Shaping a nanobody against a PAD1/JAB1 protease

A tyrosine on a helix, flanked by aliphatic side chains, marks this binding site on a metal-dependent protease of the PAD1/JAB1 superfamily from Nitrososphaerota. Nearby strands add both hydrophobic and acidic residues. All structures and binding effects described here are computed, so experiments might show something different.

The target sequence is: MNILVLGGNTRELLSSHAAASEPHESCALLFGDEQEDRTVVREVYPARNADESPVSFSISPEELIRGYVKAGEMGLDVVGIFHSHPSSEAAPSGKDRQYMITNPVPWLIYSGIDGSFRAYILDGDIAEIRVC

The starting binder, a 117-residue nanobody, is: QVQLVESGGGLVQAGGSLRLSCAASGILLRQATSAWYRQDPGKQRALVARITRRGSTDYDDSVKGRFTISRDNAKNTVHLQMNSLKPEDTAVYYCNAKLPFVPDGYWGQGTQVTVSS

Residues are numbered sequentially along each chain, without an antibody numbering scheme. The tyrosine is target Y68, and binder Q31, L99 and P100 gather around it. In the binder's CDR3 loop, F101 lies among target L64, I81, N103, V105 and W107. Binder R30 in CDR1 forms a salt bridge with target D77, while R53 and R54 in CDR2 pair with target E34. Each variant is made from the best design so far, called the template.

The first variant carries G26->S in CDR1, where the glycine only grazes target V69. Predicted binding rises, and this becomes the template. The serine makes equally little contact, but binder V2 now meets target I65 and binder Q31 meets target D77. The benefit may be indirect, with a less flexible residue settling the loop.

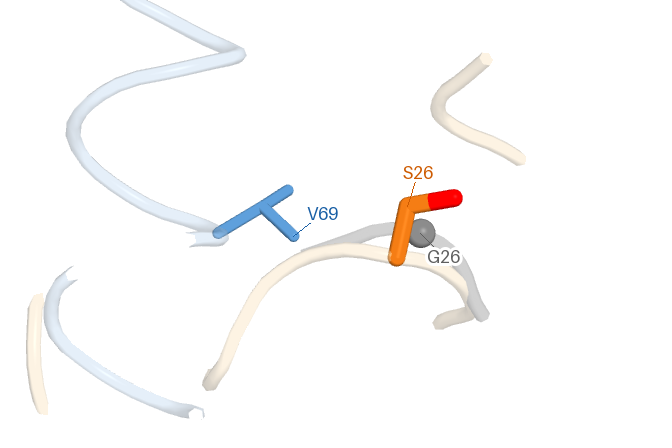
G26->S is shown near target V69, with the old side chain gray, the new one orange and the target's residues blue. Here and below, any dashes link polar atoms that lie close in one sampled model; the text follows the consensus of the predictions, so the two can differ.

The next variant combines Q31->H and P100->L. The glutamine rests against target Y68 and D77, and the proline's backbone hydrogen-bonds to Y68. Modelled binding is better, and both mutations are carried forward. H31 adds contact with target A71 and hydrogen bonds to D77 and the L76 backbone. L100 keeps the backbone bond and reaches target N103 and V105, while binder F101 gains target L29. Either the polar bonds or the added packing could account for the gain.

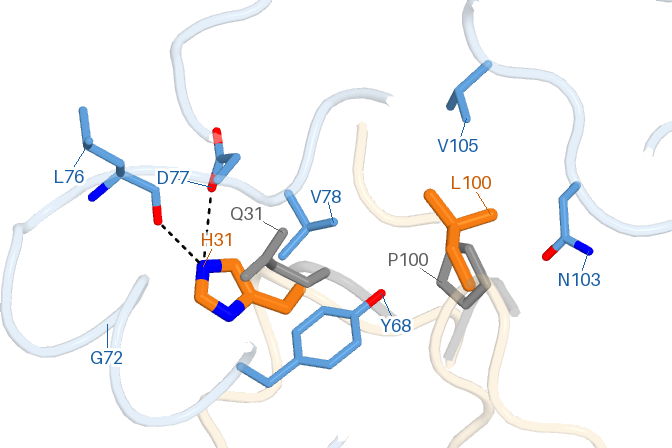
Q31->H and P100->L are shown with target Y68, L76, D77, N103 and V105.

V102->F enlarges a CDR3 valine that sits against target L64. This variant is expected to bind far less tightly than the template. The ring touches target P61 instead, and binder F101 loses contact with target V78, G80 and V105. In this version of the loop, the extra bulk seems to unseat its neighbour.

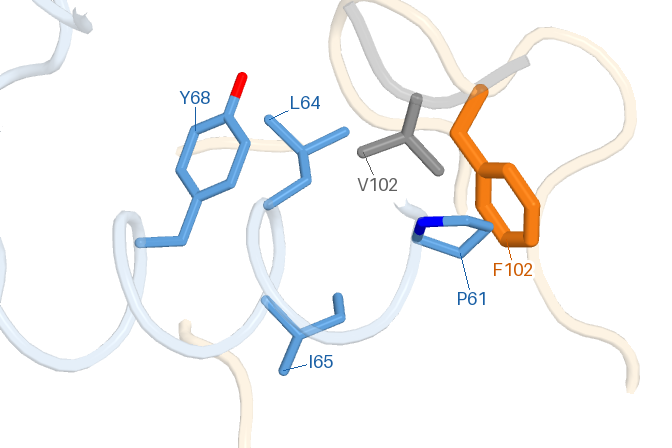
V102->F is shown with target P61, L64, I65 and Y68.

S26->Y, R30->Y and L100->I together replace the serine near target V69, the arginine paired with target D77 and the leucine on target N103 and V105. The computed effect is strongly detrimental. No reliable binding arrangement emerges, so contacts cannot show which mutation is responsible.

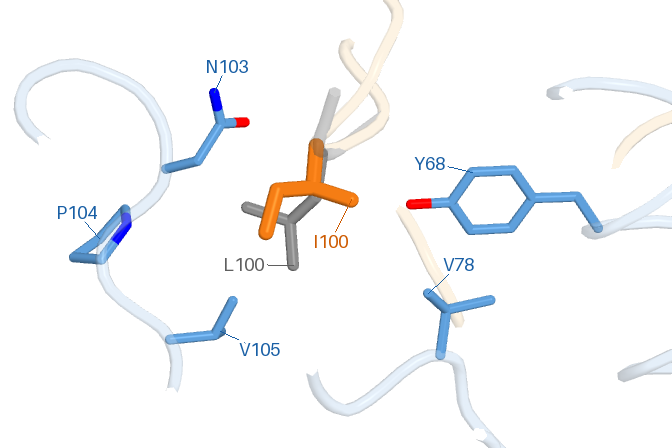
L100->I is shown with target Y68, N103 and V105, with the variant overlaid on the template's pose.

S26->G and H31->Q restore two starting residues, this time alongside V102->F. In the template, the serine skims target V69, the histidine bonds to target L76 and D77, and the valine touches target L64. The combination seems to hurt predicted binding badly. F102 spreads over target P61, L64 and I65, and Q31 bonds to the target backbone at Y68 and L76. However, the bond to D77 is gone, and binder F101 loses target L29, V78 and G80, which may outweigh the new packing.

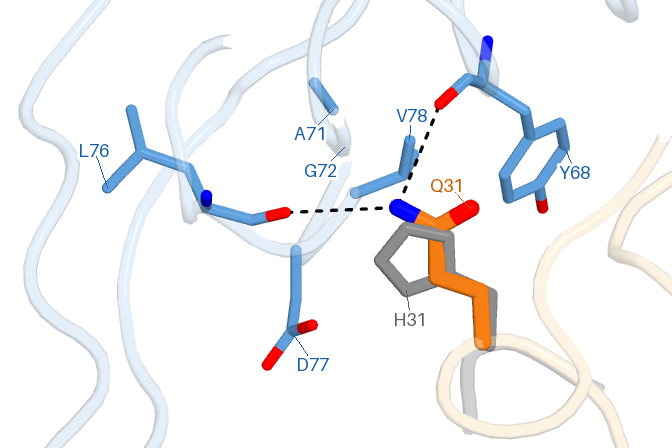
H31->Q is shown with target Y68, A71, L76 and D77.

Another variant joins H31->Q with L100->F and Y106->A. Besides the histidine at target D77, this changes the leucine on target N103 and V105 and a CDR3 tyrosine on target I65. Relative to the template, the modelled interaction is weaker. Q31 bonds to the target V78 backbone, F100 adds target P104, and binder V102 picks up target I65, but A106 makes no lasting contact. Binder F101 again loses target V78 and G80, one of several possible causes.

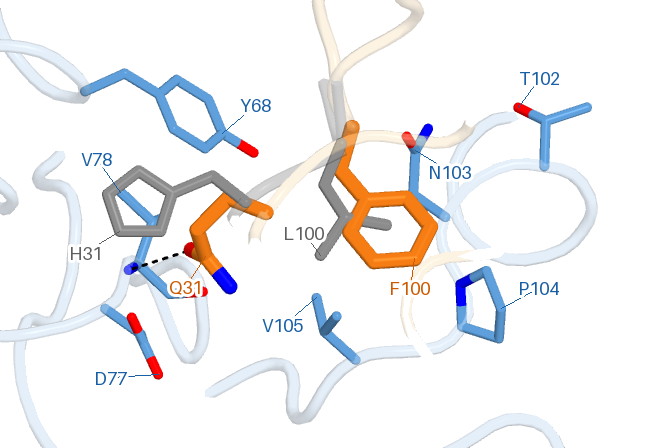
H31->Q and L100->F are shown with target Y68, D77, V78, N103, P104 and V105.

L99->Y, V102->F and G105->P all fall in CDR3. The leucine lies against target Y68, the valine against target L64, and the glycine has no stable partner. Predicted binding rises, and all three enter the template. Y99 stays on target Y68, F102 spans target P61, L64, I65 and Y68, and binder I27 also gains Y68. Some contacts are given up: binder H31 loses target A71 and its bond to L76, and binder Y106 eases off target I65.

The phenylalanine that was unfavorable alone now fits with no loss of F101 contacts. Perhaps P105, which makes no stable contact itself, shapes the loop, or perhaps Y99 adjusts its seat on the helix. Neither mutation is tested alone, so the credit belongs to the combination.

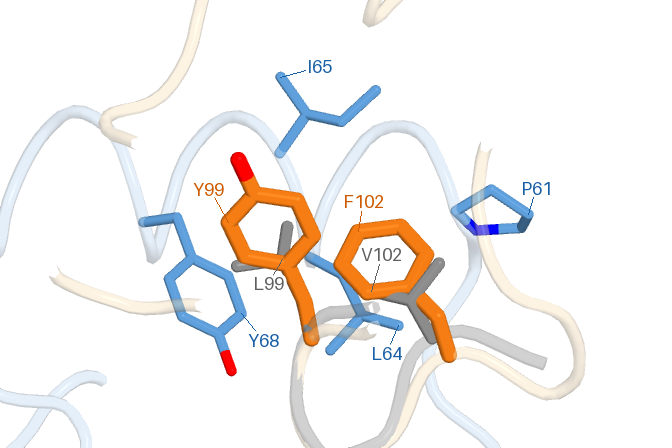
V102->F and L99->Y are shown with target P61, L64, I65 and Y68.

R53->N, F101->I and F102->Y alter the salt bridge to target E34, the ring nestled among target L29, L64, V78 and I81, and the ring along the target helix. Predicted binding is much worse, and the complex cannot be modelled with confidence. A lost charge, a smaller hydrophobic side chain and an added hydroxyl are all plausible causes.

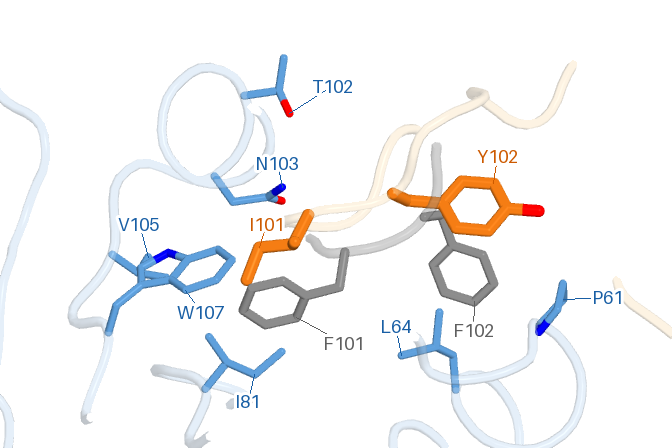
F101->I and F102->Y are shown with target P61, L64, I81 and W107, with the variant overlaid on the template's pose.

Y99->K and Y106->H replace binder tyrosines that respectively lean on target Y68 and brush target I65. This variant is expected to bind far less tightly than the template. Its placement is too uncertain to assign contacts, although a charged lysine may be a poor substitute for a ring beside Y68.

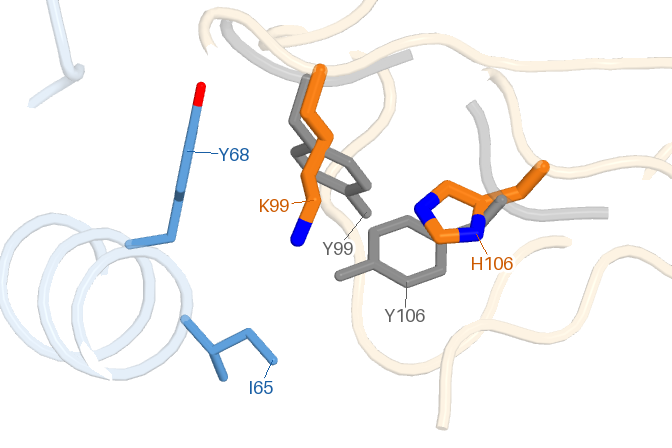
Y99->K and Y106->H are shown with target I65 and Y68.

Y99->K is then paired with F102->L, changing two rings that touch target Y68, the second of which also covers P61, L64 and I65. The computed verdict is strongly detrimental, again without a dependable structure. The lysine shared by these two variants is a natural suspect, but it is never tested alone.

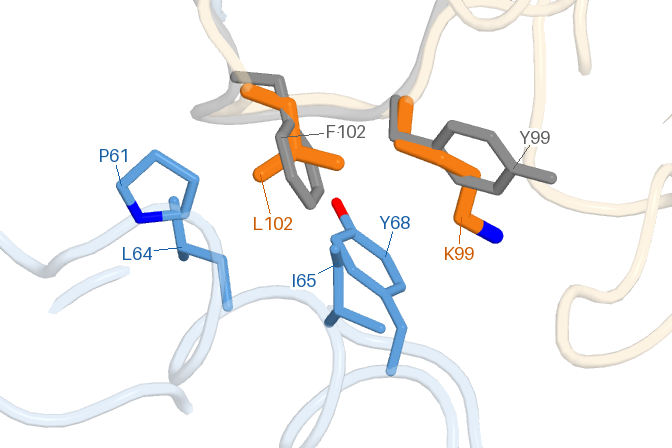
F102->L and Y99->K are shown with target P61, L64, I65 and Y68.

L100->I and F101->Y change the leucine on target N103 and V105 and the adjacent ring in the hydrophobic pocket. The pair appears to hurt modelled binding greatly. I100 keeps the leucine's contacts and adds target I81. Y101 leaves target L29, V78, G80 and V105 for target F57, I59, Y99 and W107, while binder F102 loses target P61. The pocket may accommodate a hydroxyl poorly, forcing the ring to shift.

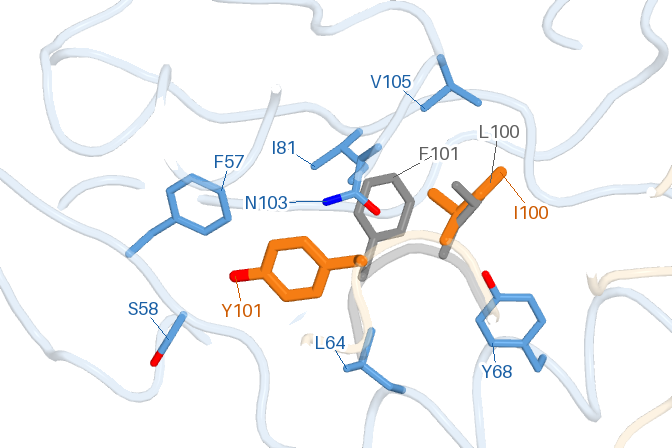
F101->Y and L100->I are shown with target F57, L64, Y68, I81, N103 and V105.

F101->L changes only the pocket residue, which touches target L29, L64, V78, G80, I81, N103 and V105. The predicted interaction is weaker than the template's. Leucine keeps the backbone hydrogen bond to target N103 and contacts target L64, I81 and Y99, but misses the rest of the lining. Hydrophobicity alone seems insufficient, and the ring's size and flat shape probably matter.

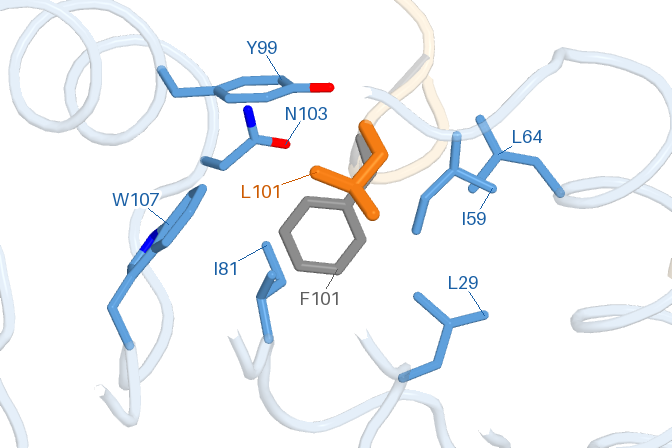
F101->L is shown with target L29, L64, I81, Y99 and N103.

R53->W and L100->V replace the arginine paired with target E34 and the leucine on target N103 and V105. Predicted binding drops sharply. W53 lies against target E34 and D77 but cannot form a salt bridge, while V100 keeps the leucine's partners. Binder R30 gains a bond to the target G75 backbone, but binder V2 loses target I65 and F101 loses target V78 and G80. Both the missing charge and looser pocket packing may contribute.

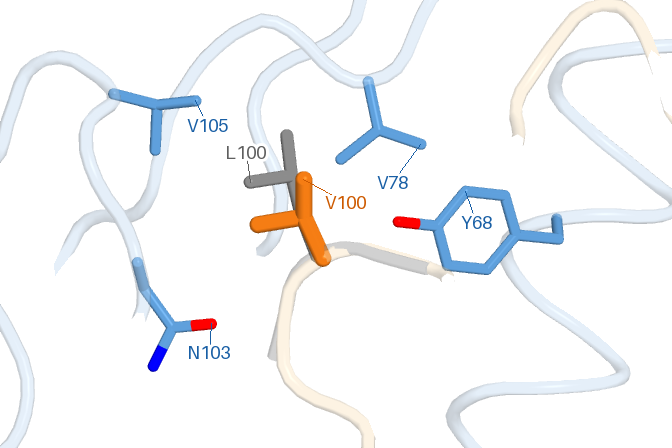
L100->V is shown with target Y68, V78, N103 and V105.

In CDR1, I27->F and R30->P replace an isoleucine on target I65, Y68 and V69 and the arginine paired with target D77. Modelled binding is worse. F27 covers the same residues, whereas P30 has no lasting contact. Binder H31 regains target A71 and L76, but binder V2 and F102 lose target I65 and P61, respectively. The broken salt bridge is a likely contributor, though it is not isolated.

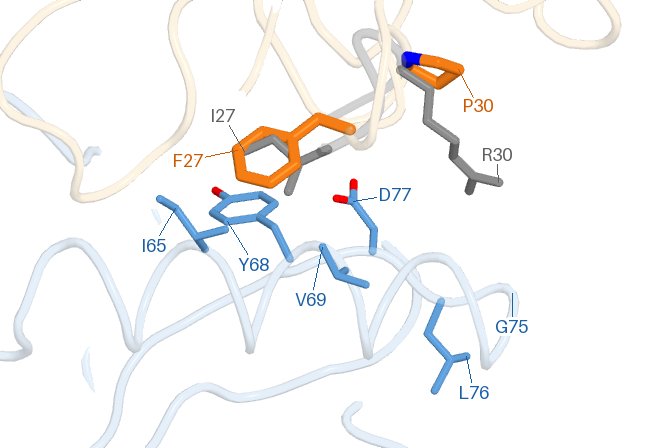
I27->F and R30->P are shown with target I65, Y68, V69 and D77.

R53->S and F101->Y change the partner of target E34 and the ring in the pocket. This variant is predicted to bind much less tightly than the template. S53 makes no stable contact. Y101 retains the backbone bond to target N103 and touches W107, but loses L29, V78 and G80. Both tyrosine variants thus give up the same part of the pocket, although each carries a second mutation.

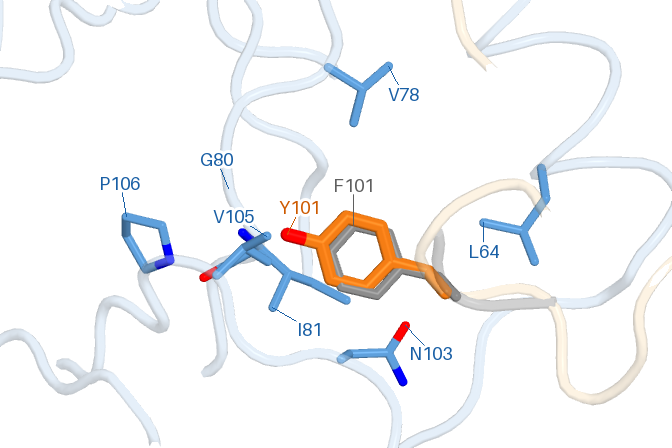
F101->Y is shown with target L64, V78, G80, I81, N103 and V105.

The best design overall carries G26->S, Q31->H, L99->Y, P100->L, V102->F and G105->P. It is predicted to bind far better than the starting nanobody, and its interface is modelled with confidence.

Its sequence is: QVQLVESGGGLVQAGGSLRLSCAASSILLRHATSAWYRQDPGKQRALVARITRRGSTDYDDSVKGRFTISRDNAKNTVHLQMNSLKPEDTAVYYCNAKYLFFPDPYWGQGTQVTVSS

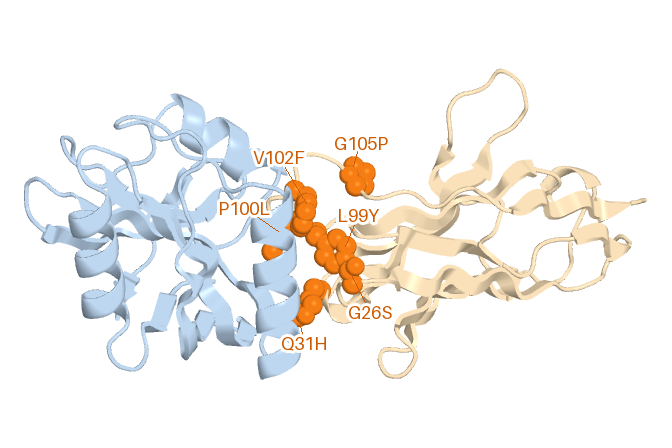
The whole final complex is shown with the target pale blue, the binder pale orange and the side chains that differ from the start as orange spheres.

Against this target, the predictions favor a hydrophobic CDR3 built around phenylalanine at binder position 101, with its ring reaching target L29, V78 and G80 and its backbone bonded to N103. Leucine at 100 covers target N103 and V105. Phenylalanine at 102 covers the helix from target P61 to Y68, but is favored only in the company of binder Y99 and P105. Binder I27, H31 and Y99 surround target Y68, and serine is preferred to glycine at 26. At the acidic edge, the favored designs keep binder R30 and R53 opposite target D77 and E34.

The predictions argue against leucine at binder position 101 and, less directly because other mutations came with them, against tyrosine or isoleucine there, lysine at 99, beta-branched residues at 100 and removal of either arginine. The most frequent warning sign is the loss of contact between binder position 101 and target V78 and G80, which accompanies weaker predicted binding even when new contacts form elsewhere.